# Editing a nanobody against the ATP synthase epsilon chain

The target is the ATP synthase epsilon chain of Ruthia magnifica subsp. Calyptogena magnifica.

Target sequence: MSTIHVDVVSATESLYSGEVSCVFAPASTGELGIYPKHTALLSILKPGEVRVETDKGVESIYISGGIIEVQPDVVTIFSDTAIRADNLDESKALEAKQRAQEAIENATESQDISAIQVALAESIAQLQMINKIRSKKI

Starting nanobody, numbered sequentially along the chain: EVQLVESGGGLVQPGRSLTLSCAASGSITDDNRFGWYRQAPGKQRELVAAIRGSETTYADSVKGRFTISRDNAKNSIYLQMNSLRPEDTALYYCARLVSRYNPRIYWGQGTQVTVSS

Backbone model:
């Protein structure tokens, strides 16, 4: 079985390193599917799910956005934040969503809410990813 | 070990231009990957532009206005910022993106860009 090496790197550490059969990543233009010997590519990623497929199954990693660099033998994803799906906490994501929604509702017109809106979008993406994983197990 | 030092930030009026420079401590080659990131007050750090060799990519918010470039002989990476807007106000970071063997991100200290009348 052909494989490609994948590294997922956050600001402070390497979160994932392994041989996989394919990678799916949330590029700004749509989901990219990367298979072994893919031509070189450099692209921006939006917040969402990176999915890697191995002979042991599918692993999912939340990323806050970043860059994907594709080479024929290696894929490297550079993100500021990356969290394995197994480590996502639904209760914390719900709390973050509620806090962000409340902060937006209570914001004054002069207050810049861009960071709060980003936090809301990230919490929603994590919840969607949790729900998607649960649906597939059935 | 890689050190990155940004320069060229400052206060500038809307519509004007500014060039940021990033000096790398070691030799750089076309295989090395660099990016410019920015962080505005109250926002998360975001990628602005990235380069590997001659290949570049840009965030939608800056396409057509910003240009990333490199000069390997000077160990330098540049960000040309044209048609600056108040929303471009941020602390701008140079980053070296290392893949293979020891994948990680190296950050500079940042240089402040303020766009205001």
């Amino acid at each position: 079985m052909s494989t490609i090496h994948v590294d997922v790197v956050s600001a402070t550490e390497s979160l994932y390193s392994g041989e996989v059969s394919c990678v799916f990543a949330p590029a700004s233009t749509g989901e990219l599917g990367i298979y072994p010997k893919h031509t070189a590519l450099l692209s921006i990623l939006k917040p969402g799910e990176v999915r890697v497929e191995t002979d042991k199954g599918v692993e999912s990693i939340y990323i806050s956005g970043g860059i994907i660099e594709v080479q024929p033998d290696v894929v490297t994803i550079f993100s500021d934040t990356a969290i394995r799906a197994d480590n996502l906490d639904e209760s914390k994501a719900l709390e973050a969503k509620q806090r962000a929604q409340e902060a937006i509702e209570n914001a004054t017109e002069s207050q810049d809410i861009s960071a709060i809106q980003v936090a809301l979008a990230e919490s929603i993406a994590q919840l969607q990813m949790i729900n998607k994983i649960r649906s597939k197990k059935i | 070990e890689v050190q990155l030092v940004e320069s060229g930030g400052g206060l500038v009026q809307p519509g004007r231009s500014l060039t940021l420079s990033c000096a790398a401590s070691g030799s750089i080659t076309d295989d090395n990957r660099f990016g410019w990131y920015r962080q505005a007050p109250g926002k998360q750090r975001e990628l602005v532009a990235a380069i590997r060799g001659s290949e570049t990519t840009y965030a939608d918010s800056v396409k057509g206005r910003f240009t990333i470039s490199r000069d390997n002989a000077k160990n330098s990476i540049y960000l040309q910022m044209n048609s600056l807007r108040p929303e471009d106000t941020a602390l701008y970071y140079c980053a070296r993106l290392v893949s293979r063997y020891n994948p990680r991100i190296y950050w500079g200290q940042g240089t402040q860009v303020t766009v205001s009348s």

Every structure and binding effect described here is a computed prediction, not a measurement.

## Isoleucine in place of Leu97

The binder's Leu97, in CDR3, rests against the target's Phe78. With isoleucine there, would the complex be more or less stable?

Much less stable, by prediction. The variant has no reliable modelled placement on the target. Isoleucine is the same size as leucine but branches closer to the backbone, so shape may be the problem.

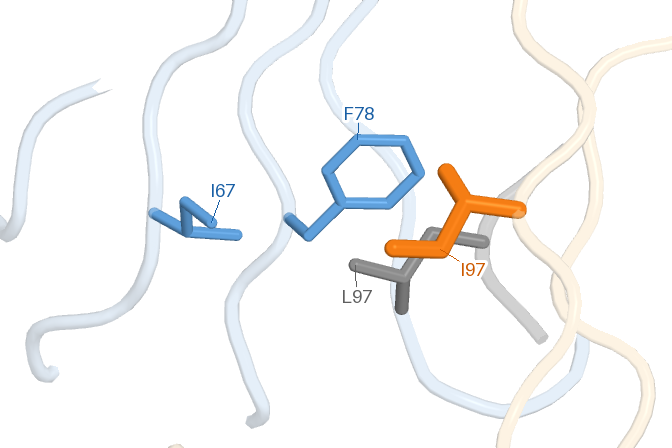
Isoleucine in place of Leu97 near target Ile67 and Phe78, with the old side chain gray, the new one orange and target residues blue. Here and below, any dashes link polar atoms that lie close in one sampled model; the text goes by what most predictions agree on, which may be fewer bonds.

## Valine in place of Leu97

In which direction does valine in place of the binder's Leu97, the partner of target Phe78, push predicted binding?

Steeply downward. Again no trustworthy arrangement emerges. Valine shares isoleucine's early branch and is shorter, suggesting that being hydrophobic is not enough here.

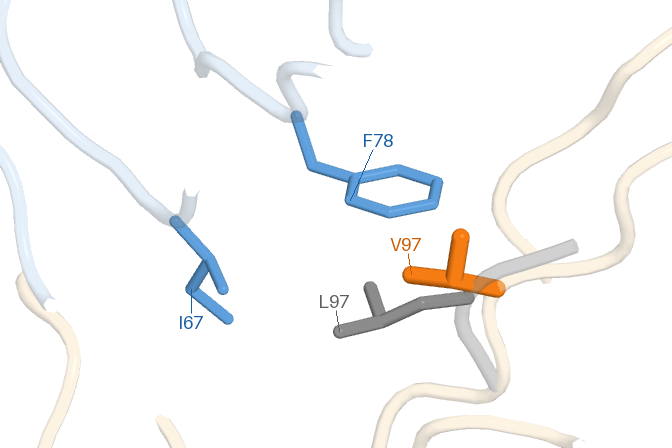
Valine in place of Leu97, laid onto the earlier design's pose, with target Ile67 and Phe78.

## Isoleucine in place of Thr57

The binder's Thr57, in CDR2, touches target Leu42 and Ile44. Is isoleucine a favourable replacement?

Yes, highly favourable in the prediction, and this variant becomes the current lead. Ile57 keeps those contacts and also reaches target Ser43 and Ile67. Elsewhere, binder Arg45 gains a salt bridge to target Asp80, and binder Trp107 meets target Ala11. Trading a hydroxyl for more hydrocarbon probably suits this greasy patch.

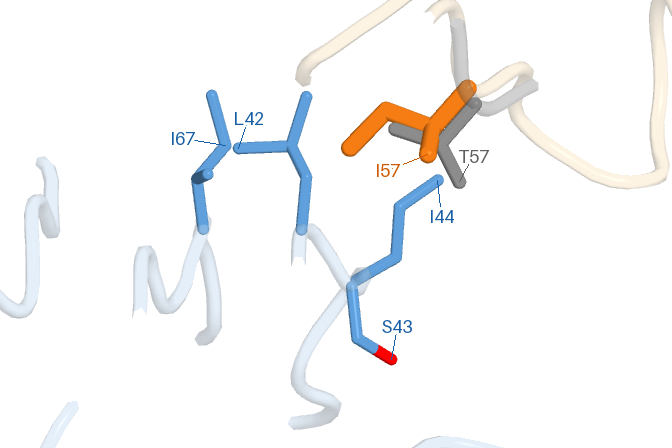
Isoleucine in place of Thr57, with target Leu42, Ser43, Ile44 and Ile67.

## Isoleucine in place of Arg52

The binder's Arg52, in CDR2, lies against target Glu69 and forms a salt bridge with it. What is the predicted consequence of isoleucine here?

Weaker engagement. Ile52 touches target Leu42 and Glu69 but cannot pair with the charge. Binder Glu55 loses its packing and hydrogen bond with target Leu42, and binder Ile57 leaves target Ser43. The new nonpolar contact apparently fails to repay these losses.

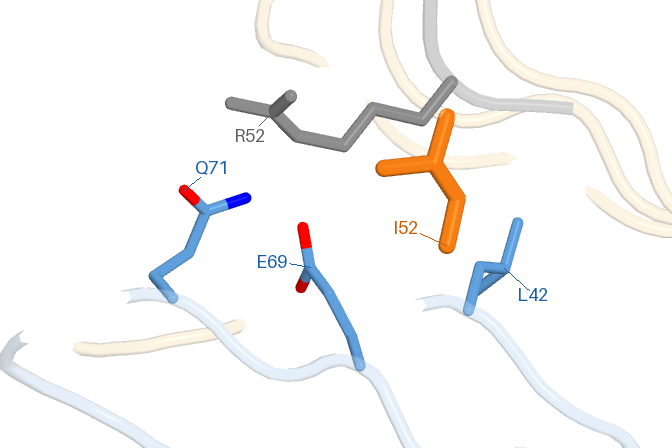
Isoleucine in place of Arg52, with target Leu42, Glu69 and Gln71.

## Phenylalanine in place of Leu97

Does phenylalanine in place of the binder's Leu97, which leans on target Phe78, improve complementarity?

No, predicted binding worsens greatly. Phe97 reaches target Ile67 as well as Phe78, but binder Ile57 loses Ile67 and binder Trp107 loses target Ala11. The ring may be crowding its neighbours out of position.

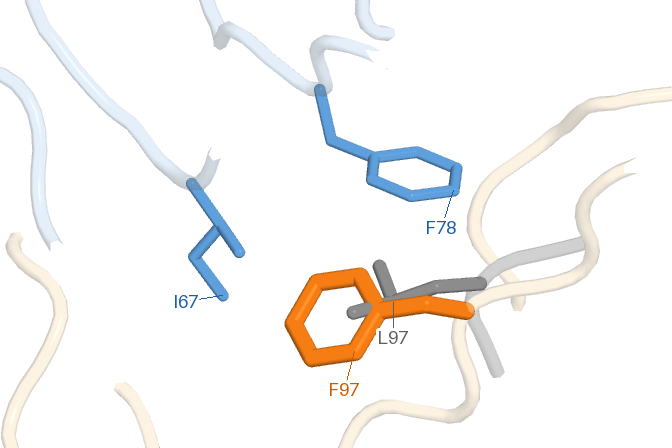
Phenylalanine in place of Leu97, with target Ile67 and Phe78.

## Glutamine in place of Ile57

The binder's Ile57 contacts target Leu42, Ser43, Ile44 and Ile67. Where does a glutamine variant stand relative to the current lead?

Behind it in predicted binding. Gln57 adds a hydrogen bond to the backbone of target Leu42 and keeps the packing except at Ile67. The salt bridge from binder Arg45 to target Asp80 also disappears. This patch seems to value nonpolar coverage above an added hydrogen bond.

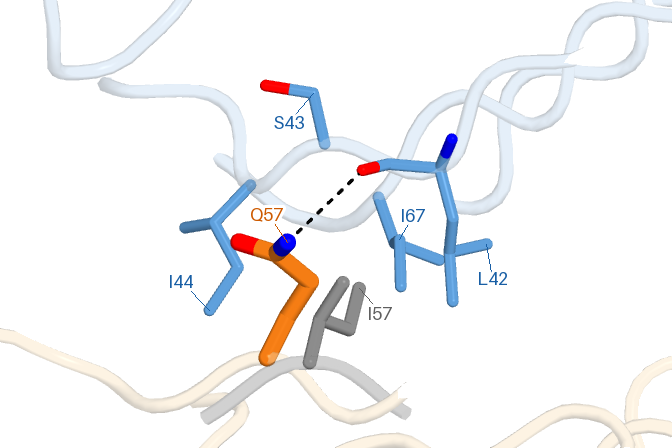
Glutamine in place of Ile57, with target Leu42, Ser43, Ile44 and Ile67.

## Phenylalanine in place of Ile57

If phenylalanine replaced the binder's Ile57 against target Leu42, Ser43, Ile44 and Ile67, would the complex be more or less stable?

Far less stable, as computed. The binder cannot be placed with confidence, so its contacts are unknown. A rigid ring may simply be too bulky for a site that accommodates isoleucine.

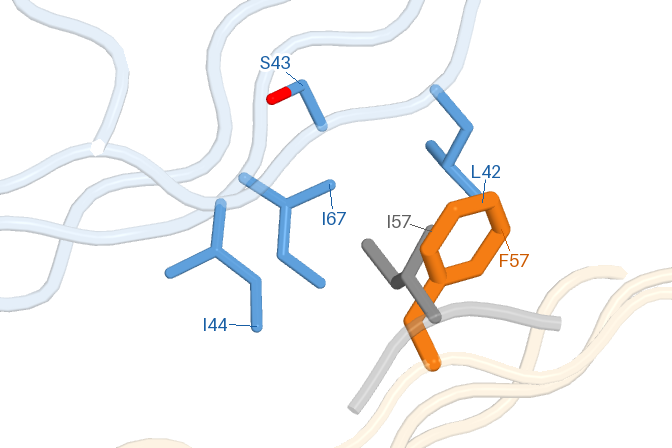
Phenylalanine in place of Ile57, with target Leu42, Ser43, Ile44 and Ile67.

## Isoleucine in place of Arg52, threonine in place of Ser99

Binder Arg52 pairs with target Glu69, while binder Ser99, in CDR3, touches target Thr76. Which way do isoleucine at 52 and threonine at 99 together push predicted binding?

Upward, and both edits join Ile57 in the current lead. Ile52 makes and costs the same contacts as it does alone, while Thr99 keeps target Thr76 and adds Phe78. Since Ile52 alone sets the same design back, the gain points to Thr99, whose extra methyl group plausibly packs against the ring. Thr99 alongside Arg52 is untested.

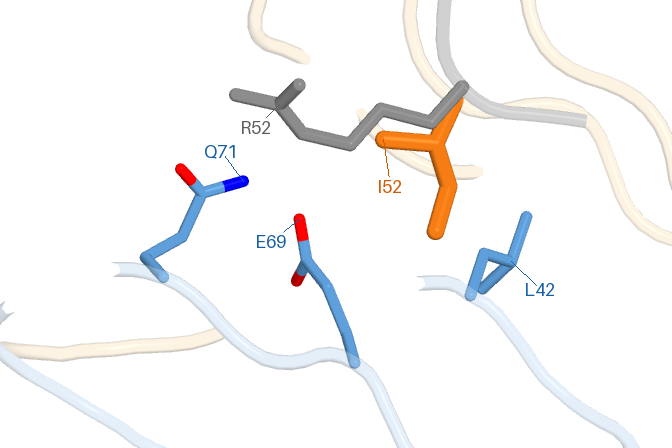
Isoleucine in place of Arg52, with target Leu42, Glu69 and Gln71.

## Phenylalanine in place of Leu97, with Thr99 present

Binder Leu97 now shares target Phe78 with binder Thr99. Is phenylalanine at 97 favourable in this setting?

No, it is predicted to be very unfavourable. Phe97 again touches target Ile67 and Phe78. Binder Arg33 gains target Phe78 and binder Ile105 gains target Ala11, but binder Arg100 loses target Asp73 and Val74, and binder Pro103 loses target Asp7. The added bulk may shift CDR3.

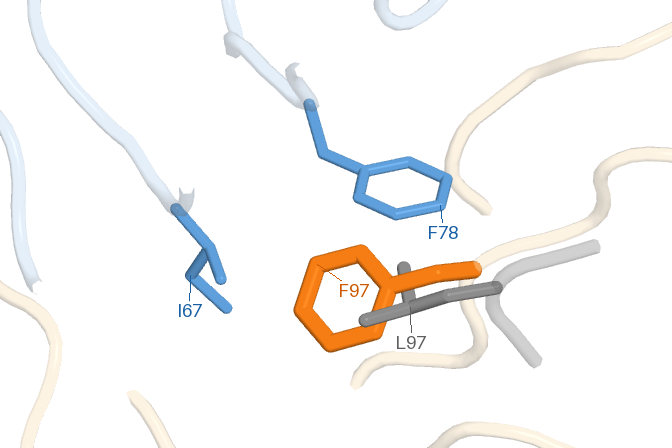
Phenylalanine in place of Leu97, with target Ile67 and Phe78.

## Tryptophan in place of Ala59, glutamine in place of Pro103

Binder Ala59, in CDR2, grazes target Ile44, and binder Pro103, in CDR3, sits on target Asp7 and Val9. What should tryptophan at 59 and glutamine at 103 do to engagement?

Much weaker engagement is expected. Trp59 settles against Ile44, and Gln103 keeps proline's partners while hydrogen bonding to target Asp7 and Ser14. However, binder Arg100 loses target Asp73 and Val74, and binder Trp107 loses its hydrogen bond to the target's Ala11 backbone. Either added bulk or the loss of proline's rigidity could be responsible.

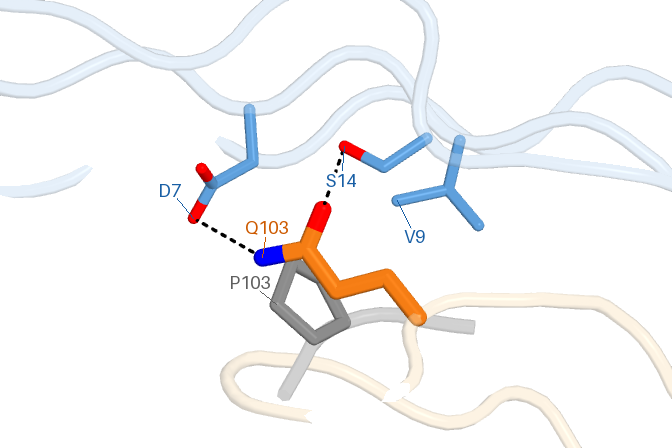
Glutamine in place of Pro103, with target Asp7, Val9 and Ser14.

## Leucine in place of Ile52, tryptophan in place of Tyr58

In the binder's CDR2, Ile52 touches target Leu42 and Glu69, and Tyr58 only brushes target Ile44. Do leucine at 52 and tryptophan at 58 improve complementarity?

No, predicted binding is about unchanged, and neither edit is kept. Leu52 has the same partners, and Trp58 stays at the fringe. Both swaps preserve side-chain character, which may be why the pair is tolerated.

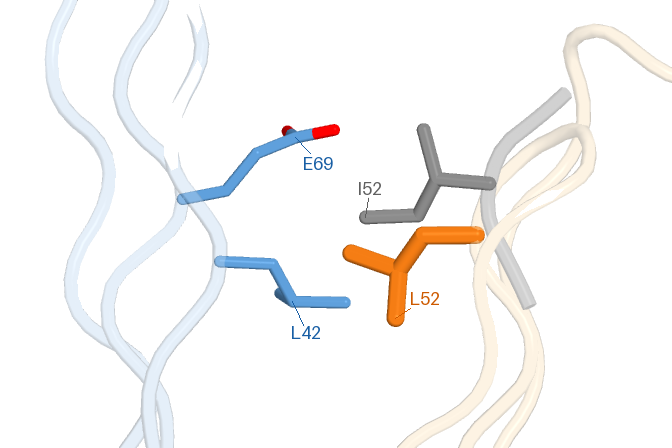
Leucine in place of Ile52, with target Leu42 and Glu69.

## Arginine in place of Glu55

The binder's Glu55, in CDR2, now makes only glancing contact with target Leu42. Where does an arginine variant stand against the current lead?

Far behind in predicted binding. Arg55 forms a salt bridge with target Glu69, while binder Pro103 loses target Val9. The new charge might compete with binder Arg33, which already pairs with Glu69, but the contacts do not explain so large a drop.

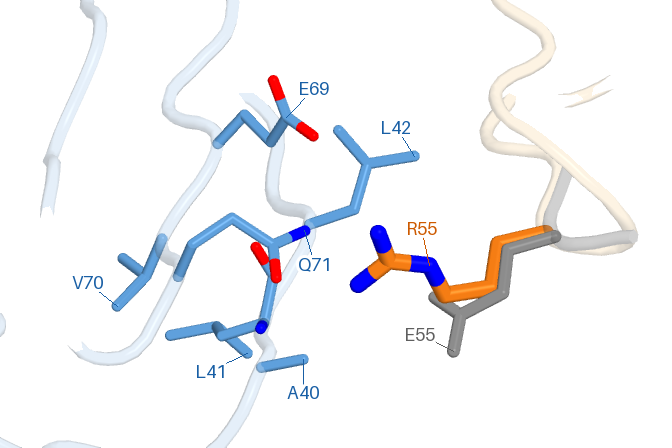
Arginine in place of Glu55, with target residues including Leu42, Glu69 and Gln71.

## Serine in place of Arg100

The binder's Arg100, in CDR3, forms a salt bridge with target Asp73 and lies against Val74. Would serine make the complex more or less stable?

Much less stable, the prediction says. Ser100 holds no lasting contact. Binder Ile105 picks up target Ser10 and Ala11, but binder Trp107 loses its hydrogen bond to Ala11. Serine presumably lacks the reach and charge to secure this part of the loop.

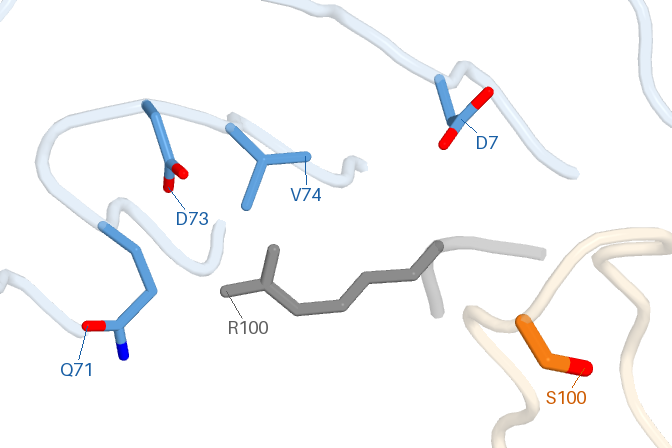
Serine in place of Arg100, with target Asp7, Gln71, Asp73 and Val74.

## Tyrosine in place of Ala59, isoleucine in place of Leu97

Binder Ala59 skims target Ile44, and binder Leu97 rests on target Phe78. In which direction do tyrosine at 59 and isoleucine at 97 move predicted binding?

Sharply downward. Tyr59 only grazes target Ile44 and Val118, and Ile97 still meets Phe78, so the contacts offer little explanation. The result echoes the earlier isoleucine trial at 97, although Tyr59 may contribute.

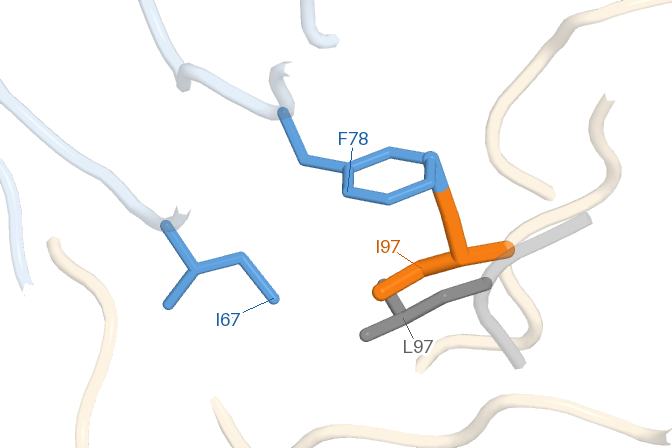
Isoleucine in place of Leu97, with target Ile67 and Phe78.

## Serine in place of Arg33, lysine in place of Arg100

Binder Arg33, in CDR1, pairs with target Glu69, and binder Arg100 engages target Asp73 and Val74. Are serine at 33 and lysine at 100 a favourable combination?

No, strongly unfavourable for modelled binding. Neither new residue keeps a steady hold on the target. Binder Ile57 trades target Ile67 for Ser43, and binder Trp107 loses its hydrogen bond to target Ala11. The missing salt bridges are the likely cause, though the edits' shares cannot be separated.

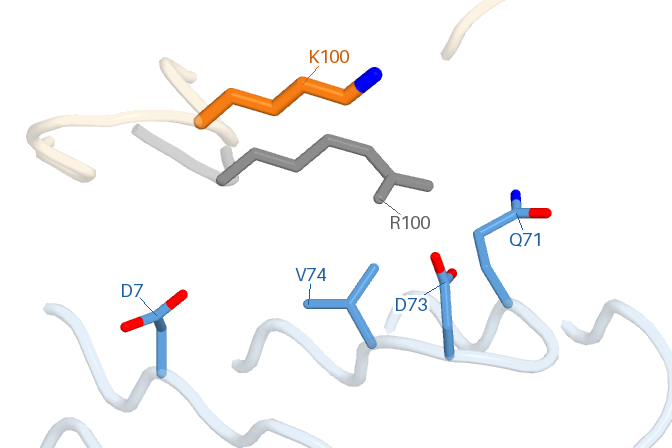
Lysine in place of Arg100, with target Asp7, Gln71, Asp73 and Val74.

## Methionine in place of Ile52, phenylalanine in place of Pro103

Binder Ile52 contacts target Leu42 and Glu69, and binder Pro103 contacts target Asp7 and Val9. What is predicted for methionine at 52 with phenylalanine at 103?

Far weaker engagement. There is no dependable model of this complex to inspect. Replacing compact proline with a large ring could disturb CDR3, but methionine cannot be ruled out as a cause.

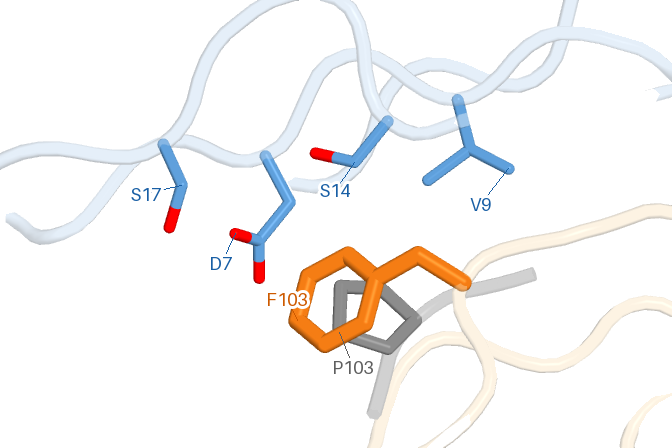
Phenylalanine in place of Pro103, with target Asp7, Val9, Ser14 and Ser17.

## Glycine in place of Glu55

Does glycine in place of the binder's Glu55, which scarcely reaches target Leu42, improve the fit?

No, computed binding worsens. Gly55 is similarly peripheral, and binder Thr99 loses target Phe78. Since arginine also does harm here, glutamate may help through its negative charge or by supporting the loop's shape.

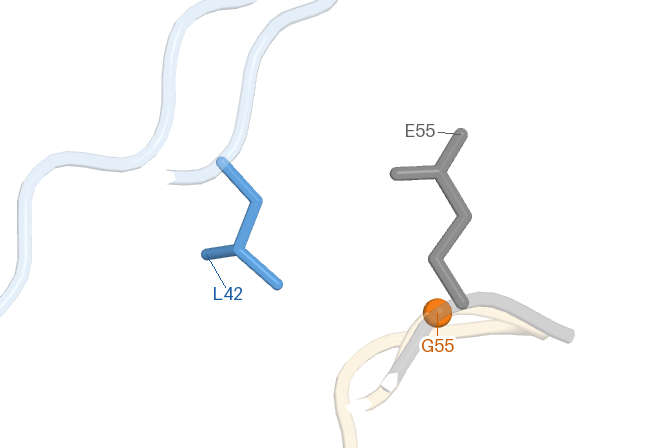
Glycine in place of Glu55, with target Leu42.

## Valine in place of Ile52

The binder's Ile52 lies against target Leu42 and Glu69. Where does a valine variant stand relative to the current lead?

About level in predicted binding, and the edit is not kept. Val52 retains Leu42 but no longer reaches Glu69, suggesting that nonpolar contact with this glutamate adds little.

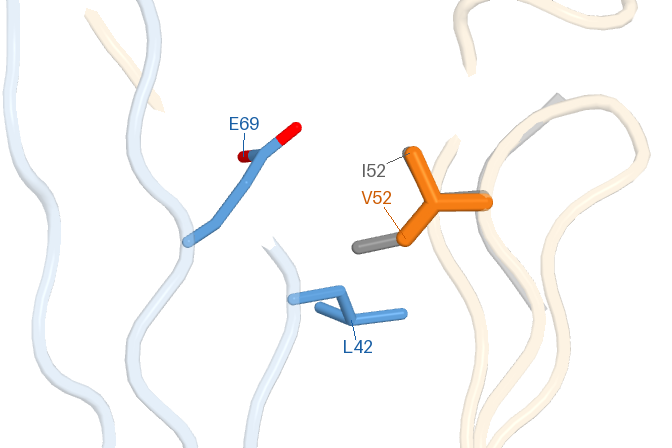
Valine in place of Ile52, with target Leu42 and Glu69.

## Isoleucine at 52 and 57, threonine at 99

The best design overall carries isoleucine in place of Arg52, isoleucine in place of Thr57 and threonine in place of Ser99. It is predicted to bind far better than the starting nanobody, with moderate confidence in the modelled interface.

Final sequence: EVQLVESGGGLVQPGRSLTLSCAASGSITDDNRFGWYRQAPGKQRELVAAIIGSETIYADSVKGRFTISRDNAKNSIYLQMNSLRPEDTALYYCARLVTRYNPRIYWGQGTQVTVSS

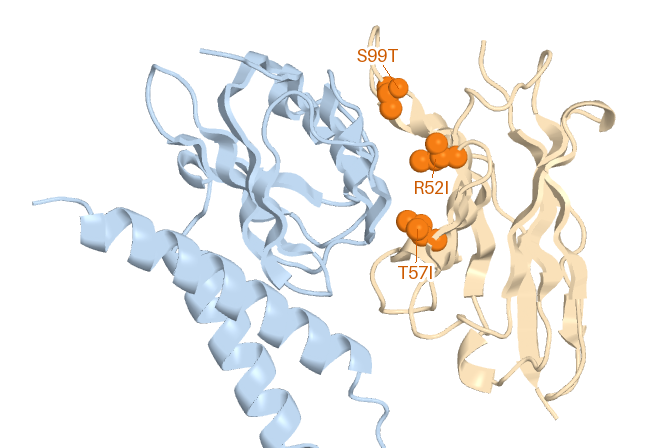
The whole final complex, with the target pale blue, the binder pale orange and side chains that differ from the start as orange spheres.

So what does this target want from a binder?

The predictions favour closely fitted, medium-sized side chains over the target's hydrophobic strand residues Leu42, Ile44, Ile67 and Phe78. On the binder, that means isoleucine at 57, leucine at 97 and threonine at 99, accompanied by Leu47 and Ile105, which no trial varies. With Thr99 present, isoleucine and valine serve about equally at 52, although arginine beats isoleucine in the only direct comparison.

Around that core, the predictions favour keeping the binder's arginines opposite target acids: Arg100 at Asp73 most clearly, with Arg33 at Glu69 and Arg45 at Asp80 less directly supported. They also favour retaining binder Glu55 and, on the evidence of paired edits only, Ala59 and Pro103.

They argue against aromatic rings at binder positions 57 and 97, early branching at 97, polar side chains at 57 and the loss of Arg100. A new hydrogen bond or salt bridge is not enough to recommend an edit, especially when established contacts disappear elsewhere.